Substitutions in an antibody Fv against a Streptomyces CARDB domain-containing protein

The target was a CARDB domain-containing protein from Streptomyces carminius: MWVSVEVTNQGGESASYEIEIRVTGPEGFNATVRATTNVLAPGEQASQAHTAMDMSGAPVPERAEVSIVSVTRAPS

The starting Fv, numbered sequentially along each chain, was: VH: QVQLVESGPALVKPTQTLTLTCSFSGFSEIVITVLDSWIRQPPGKALEWLALIPGEEYNSYSSSLKTRLTISKDTSKSQVVLTMTNMDPVDTATYYCARITMTVTESGRPYTLWGRGTLVTVSS VL: QPVLTQPPSASGTPGQRVTISCSGSSSIIGRYDISWYQQVPGTAPKLLIYGNDRRPSGVPDRFSGSKSATSASLAISGLQSEDEADYYCAALDYSPSPREVFGGGTKLTVL

All structures and binding changes were computed rather than measured, and reflect how a model judged each variant's interface.

Predicted affinity for VH p.Glu29Asp was compromised relative to the starting baseline. Glu29, in CDR-H1, had paired its backbone with target Thr8, rested against target Gln10 and Tyr17, and hydrogen-bonded to that tyrosine. The variant could not be placed reliably, so its contacts were unknown. Aspartate keeps the charge but is one methylene shorter, which suggested that reach mattered here.

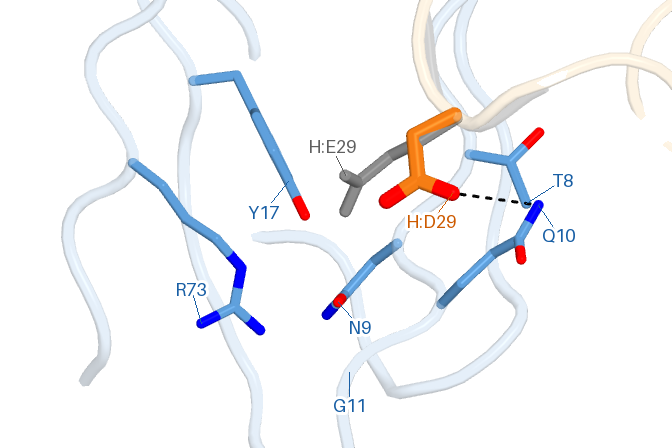
VH p.Glu29Asp near target Thr8, Gln10 and Tyr17, with the old side chain gray, the new one orange and target residues blue. Throughout, dashed lines are the polar contacts of just the one model drawn; only those that persist from model to model count as bonds in the text.

VH p.Thr33Val + VH p.Pro110Leu yielded a binder predicted to grip the target about as firmly as the baseline, which stayed in place. Val33 kept threonine's backbone hydrogen bond to target Ser4 and added contact with target Glu6. In CDR-H3, Pro110 had only grazed target Ala64, and Leu110 found no lasting partner. Valine is beta-branched like threonine, so it plausibly supported the same extended backbone.

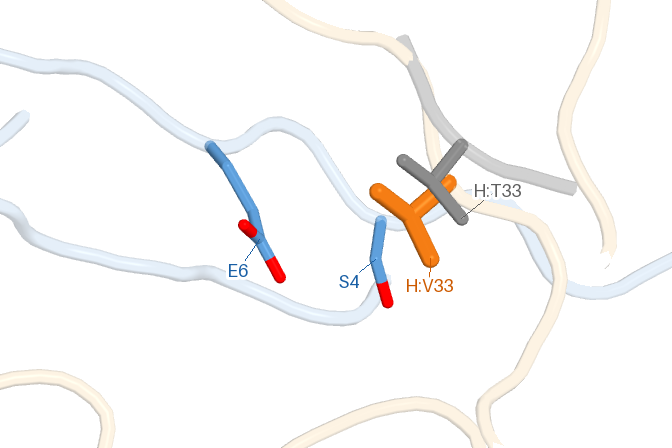
VH p.Thr33Val beside target Ser4 and Glu6.

Judged against the baseline, VH p.Arg99Asn + VH p.Arg109Tyr + VL p.Arg31Asn conferred diminished predicted binding. In CDR-H3, Arg99 and Arg109 had formed salt bridges with target Glu6 and Glu65, respectively, while VL Arg31 in CDR-L1 lay against target Glu62. The new binding mode was uncertain. Removing positive charge opposite these glutamates was a likely cost, though no single substitution could be blamed.

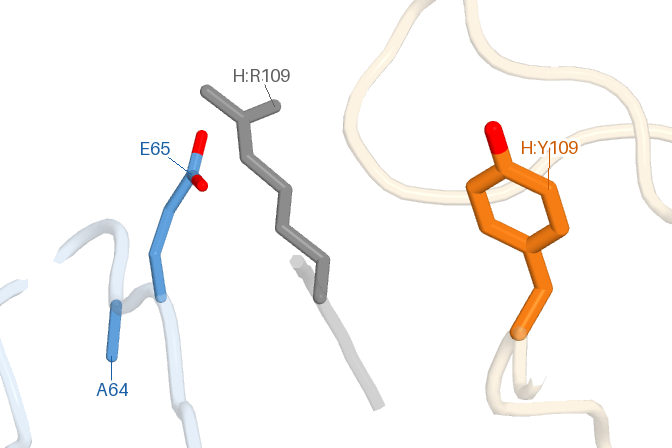
VH p.Arg109Tyr near target Ala64 and Glu65, with the variant laid onto the earlier pose.

With VH p.Ile30Phe + VH p.Val34Leu + VH p.Thr103Phe, the modelled interaction suffered badly. Ile30 had nestled among target Val7, Ile19, Ile68 and Val71, whereas Val34 merely brushed target Trp2 and Thr103 had no consistent contact. No dependable complex emerged. A rigid aromatic ring may have fitted that aliphatic patch poorly, but the other substitutions could also have disturbed the loops.

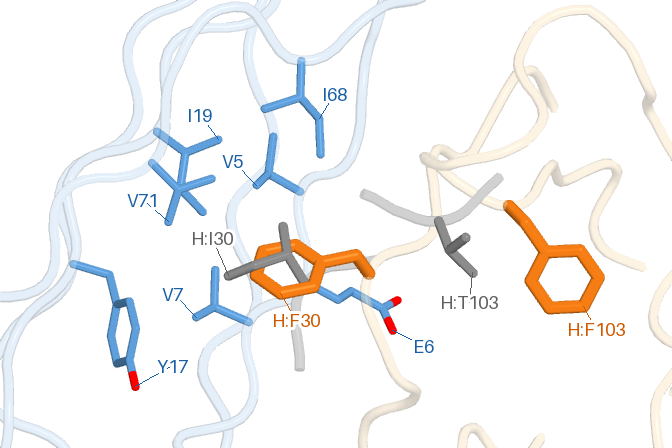
VH p.Ile30Phe + VH p.Thr103Phe with target residues including Val7, Ile19, Ile68 and Val71.

For VH p.Glu29Met + VH p.Ile32Thr + VL p.Asp33Asn, predicted affinity was greatly diminished versus the baseline. VH Glu29 had hydrogen-bonded to target Tyr17, VH Ile32 had sat against target Val5, Ile21 and Ile68, and VL Asp33 had touched target Arg63. The replacements could not be positioned with confidence. The design gave up a good hydrogen-bond acceptor, hydrophobic surface and a complementary charge at once, and any of these might have mattered.

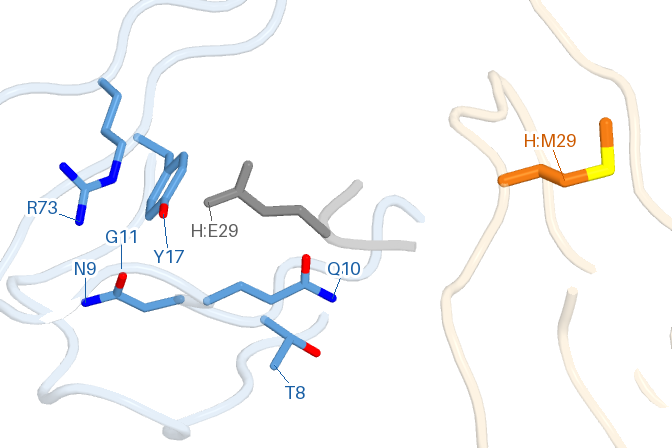
VH p.Glu29Met near target Thr8, Gln10 and Tyr17, with the variant laid onto the earlier pose.

The VH p.Ile32His variant showed poorer predicted binding. This design changed only the CDR-H1 isoleucine facing target Val5, Ile21 and Ile68. Where the histidine would settle was unclear, but its flat, polar ring was probably a poor match for those nonpolar strand residues.

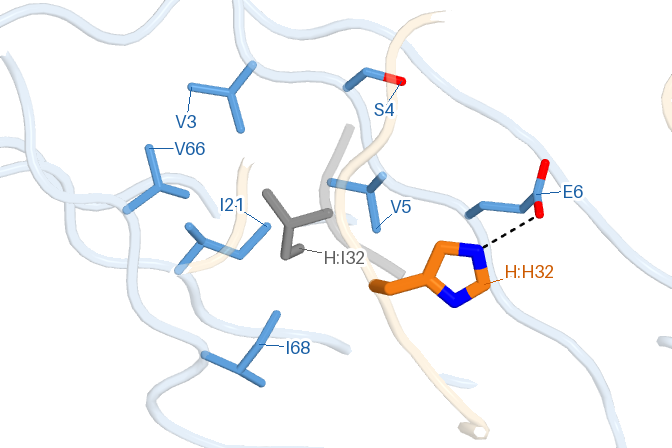
VH p.Ile32His with target residues including Val5, Ile21, Val66 and Ile68.

Predicted affinity for VH p.Thr112Arg was improved, and this design became the baseline. Neither threonine nor arginine at this CDR-H3 position held a contact with the target. Elsewhere, VH Phe27 came to rest on target Thr8. The effect may have been indirect, as the local contacts did not explain it.

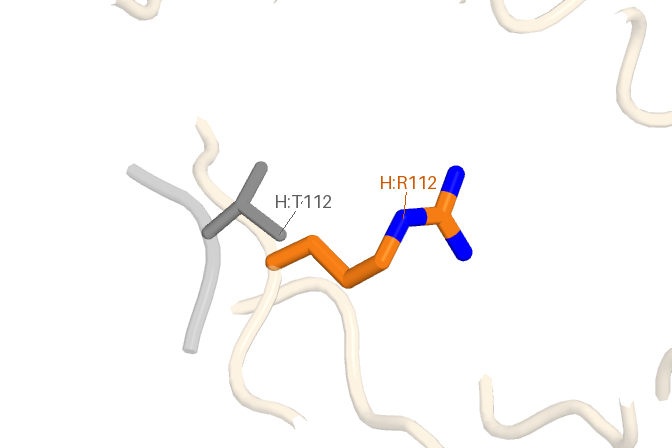
VH p.Thr112Arg, with no target residue near enough to draw.

VH p.Ile32Thr yielded a binder expected to grip the target far less firmly than the new baseline. Isoleucine had still been covering target Val5, Ile21 and Ile68, and the threonine variant gave no trustworthy pose. Threonine keeps the beta branch but is smaller and carries a hydroxyl. Together with the histidine result, this pointed to a need for nonpolar bulk that branching alone could not meet.

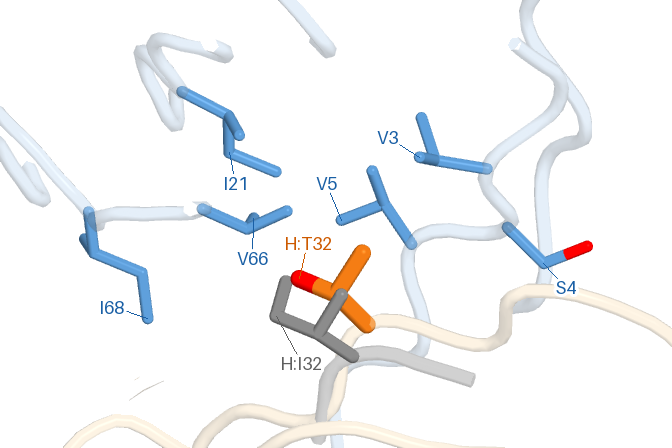
VH p.Ile32Thr with target residues including Val5, Ile21 and Ile68.

Against the baseline, VH p.Glu29Pro + VH p.Thr33Gly + VH p.Arg109Asp conferred sharply diminished computed binding. Glu29 and Thr33 had made backbone hydrogen bonds with target Thr8 and Ser4, much as neighboring beta strands do. Proline lacks an amide hydrogen and glycine is very flexible, so either could have undermined that pairing. VH Arg109 lay near the like-charged target Arg63 in this baseline, but whether aspartate helped there was unknown, since the new arrangement was unresolved.

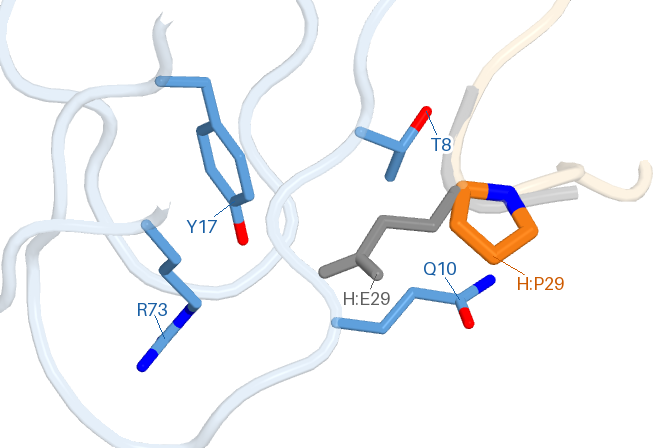
VH p.Glu29Pro near target Thr8, Gln10, Tyr17 and Arg73.

With VH p.Ser28Glu + VH p.Arg109Lys + VH p.Pro110Leu, the modelled interaction benefited, and all three were carried forward. Glu28, like the serine, only skimmed target Thr8 and Gln10. Lys109 made no persistent contact, ending the close approach to target Arg63, and Leu110 leaned on target Val66 where proline had no partner. Elsewhere, VH Val34 reached target Met1, and VH Lys73 and Thr75 hydrogen-bonded to target Ser4 and Ser47, while VH Phe27 and Glu29 lost their packing with target Thr8 and Gln10.

Less repulsion and added hydrophobic contact were both plausible reasons. Leu110 could not take the credit alone, particularly as it had brought no predicted gain alongside VH Val33 earlier.

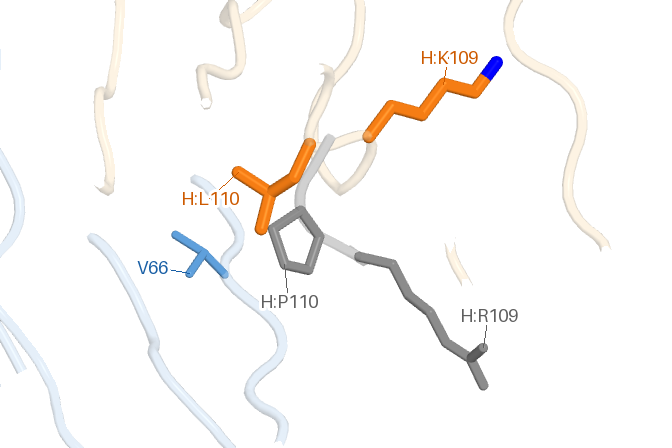
VH p.Arg109Lys + VH p.Pro110Leu near target Val66, with the old binder laid onto the new pose.

For VH p.Ile32Arg + VH p.Thr33Leu + VL p.Ser95Gly, predicted affinity fell far below the baseline. The pose shifted, and Arg32 traded isoleucine's hydrophobic contacts for backbone pairing and a salt bridge with target Glu6, plus a hydrogen bond to target Thr8. Leu33 lost the bond to target Ser4 and lay on target Val5 and Val66, while VL position 95 moved from brushing target Pro61 to brushing Trp2. VH Ile30 also replaced VH Glu29 as the backbone partner of target Thr8. CDR-H1 had apparently slipped by one residue, perhaps to keep a charge out of the hydrophobic patch.

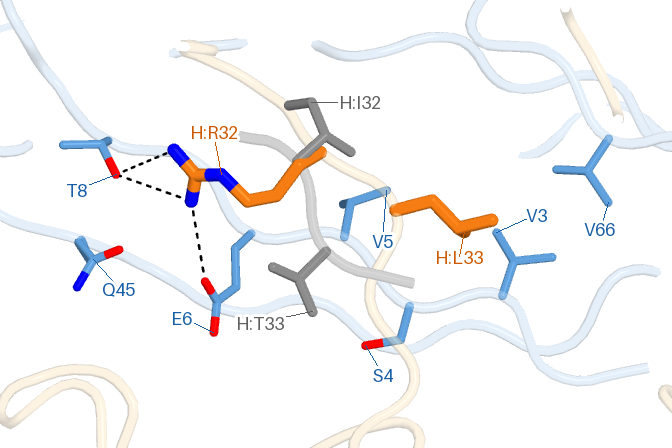
VH p.Ile32Arg + VH p.Thr33Leu near target Val5, Glu6, Thr8 and Val66, with the old binder laid onto the new pose.

The VH p.Ile30Gly + VL p.Glu100Trp variant showed much poorer predicted binding. Ile30 had contacted target Ile19 and Val71, while Glu100 in CDR-L3 had no regular partner. The variant's placement was too uncertain to read. Losing the isoleucine side chain and loosening the backbone seemed the simplest explanation, although the bulky tryptophan could have contributed.

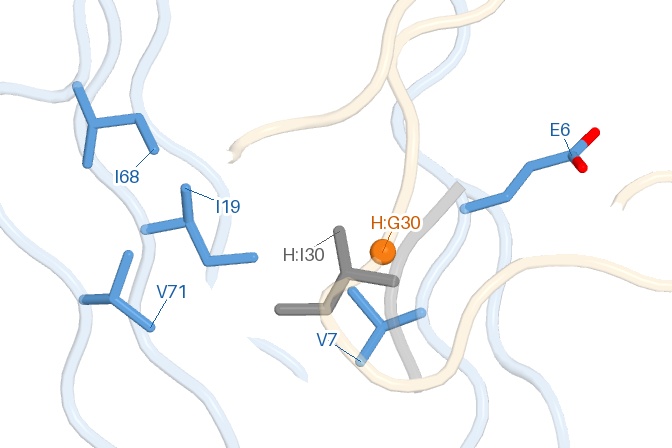
VH p.Ile30Gly with target residues including Val7, Ile19, Ile68 and Val71.

Predicted affinity for VH p.Leu35Val + VH p.Val104Ser was improved, and both joined the baseline. Position 35 did not steadily engage the target before or after, and Ser104 in CDR-H3 kept only a trace of valine's contact with target Ile68. VH Phe27 regained target Thr8, VH Glu28 added a backbone hydrogen bond to it, and VH Thr75 met target Gln48. Meanwhile, the hydrogen bond from VH Thr75 to target Ser47 disappeared, as did the salt bridge from VH Arg99 to target Glu6. The loops may have settled more favorably, but contacts at the substituted positions did not account for the gain.

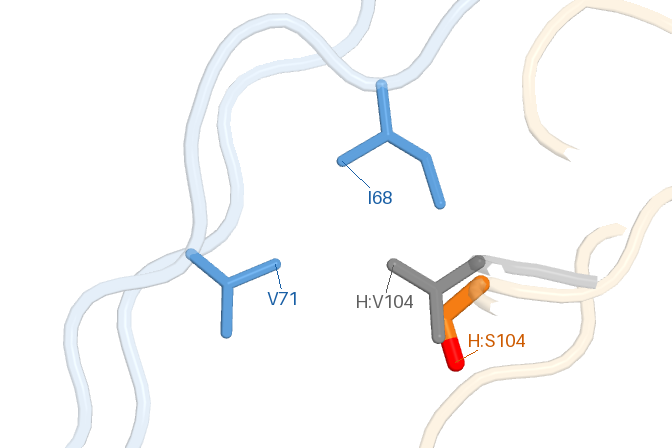
VH p.Val104Ser beside target Ile68 and Val71.

VH p.Thr33Gly + VL p.Pro96Val yielded a binder predicted to hold the target far less firmly than the baseline. Gly33 kept the backbone bond to target Ser4, and Val96 in CDR-L3 lightly touched target Trp2 where proline had made no stable contact. The pose moved, however: CDR-H1 gained contacts with target Val7 and Gln10, but VH Glu28, Val34 and Lys73 lost theirs with target Thr8, Met1 and Ser4. Both substitutions free the backbone, so reduced loop rigidity was a possible cause.

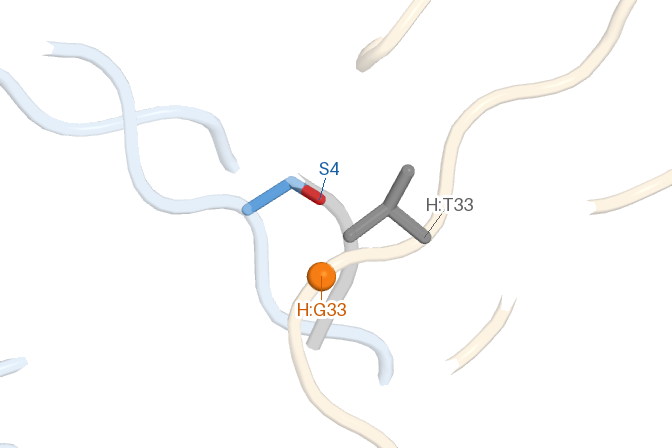
VH p.Thr33Gly beside target Ser4.

Judged against the baseline, VL p.Ile34Met conferred diminished predicted binding. Neither side chain at this CDR-L1 position stayed in touch with the target, and VH Ile30 actually gained contact with target Val7 and Ile68. The contacts left this result unexplained.

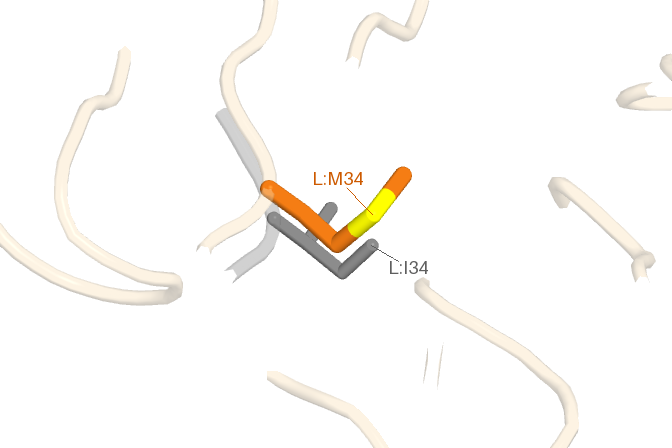
VL p.Ile34Met, with no target residue near enough to draw.

The best design overall carried VH p.Ser28Glu + p.Leu35Val + p.Val104Ser + p.Arg109Lys + p.Pro110Leu + p.Thr112Arg, with VL unchanged. It was predicted to bind far better than the starting Fv, and its interface was modelled with confidence.

Its sequence was: VH: QVQLVESGPALVKPTQTLTLTCSFSGFEEIVITVVDSWIRQPPGKALEWLALIPGEEYNSYSSSLKTRLTISKDTSKSQVVLTMTNMDPVDTATYYCARITMTSTESGKLYRLWGRGTLVTVSS VL: QPVLTQPPSASGTPGQRVTISCSGSSSIIGRYDISWYQQVPGTAPKLLIYGNDRRPSGVPDRFSGSKSATSASLAISGLQSEDEADYYCAALDYSPSPREVFGGGTKLTVL

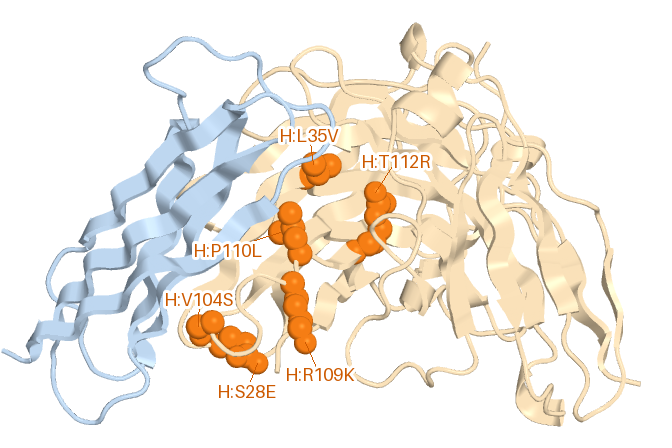
The whole final complex, with the target pale blue, the binder pale orange and side chains that differ from the start as orange spheres.

For this target, the predictions favored a CDR-H1 that ran alongside a target strand, with the backbones of VH Glu29, Val31 and Thr33 bonded to target Thr8, Glu6 and Ser4. Between them, VH Ile30 covered target Ile19 and Val71, and VH Ile32 covered target Ile21 and Ile68. The clearest preferences, from single substitutions, were for an aliphatic side chain at VH 32, glutamate over aspartate at VH 29 and, with no direct contact, arginine over threonine at VH 112. Isoleucine at VH 30 and a beta-branched residue at VH 33 were supported only by combined designs.

Around that core, the favored design set nonpolar VH Met102 and Leu110 against target Val66, VH Tyr58 against target Trp2, and framework VH Thr75 against target Ser47 to Ala49. VL supplied matching charges, with Arg31, Asp33 and Arg54 bridging to target Glu62, Arg63 and Glu65. The predictions disfavored polar or charged residues at VH 32, along with designs that put glycine or proline into the paired stretch of CDR-H1, placed phenylalanine at VH 30, or removed several arginines facing the target's glutamates at once.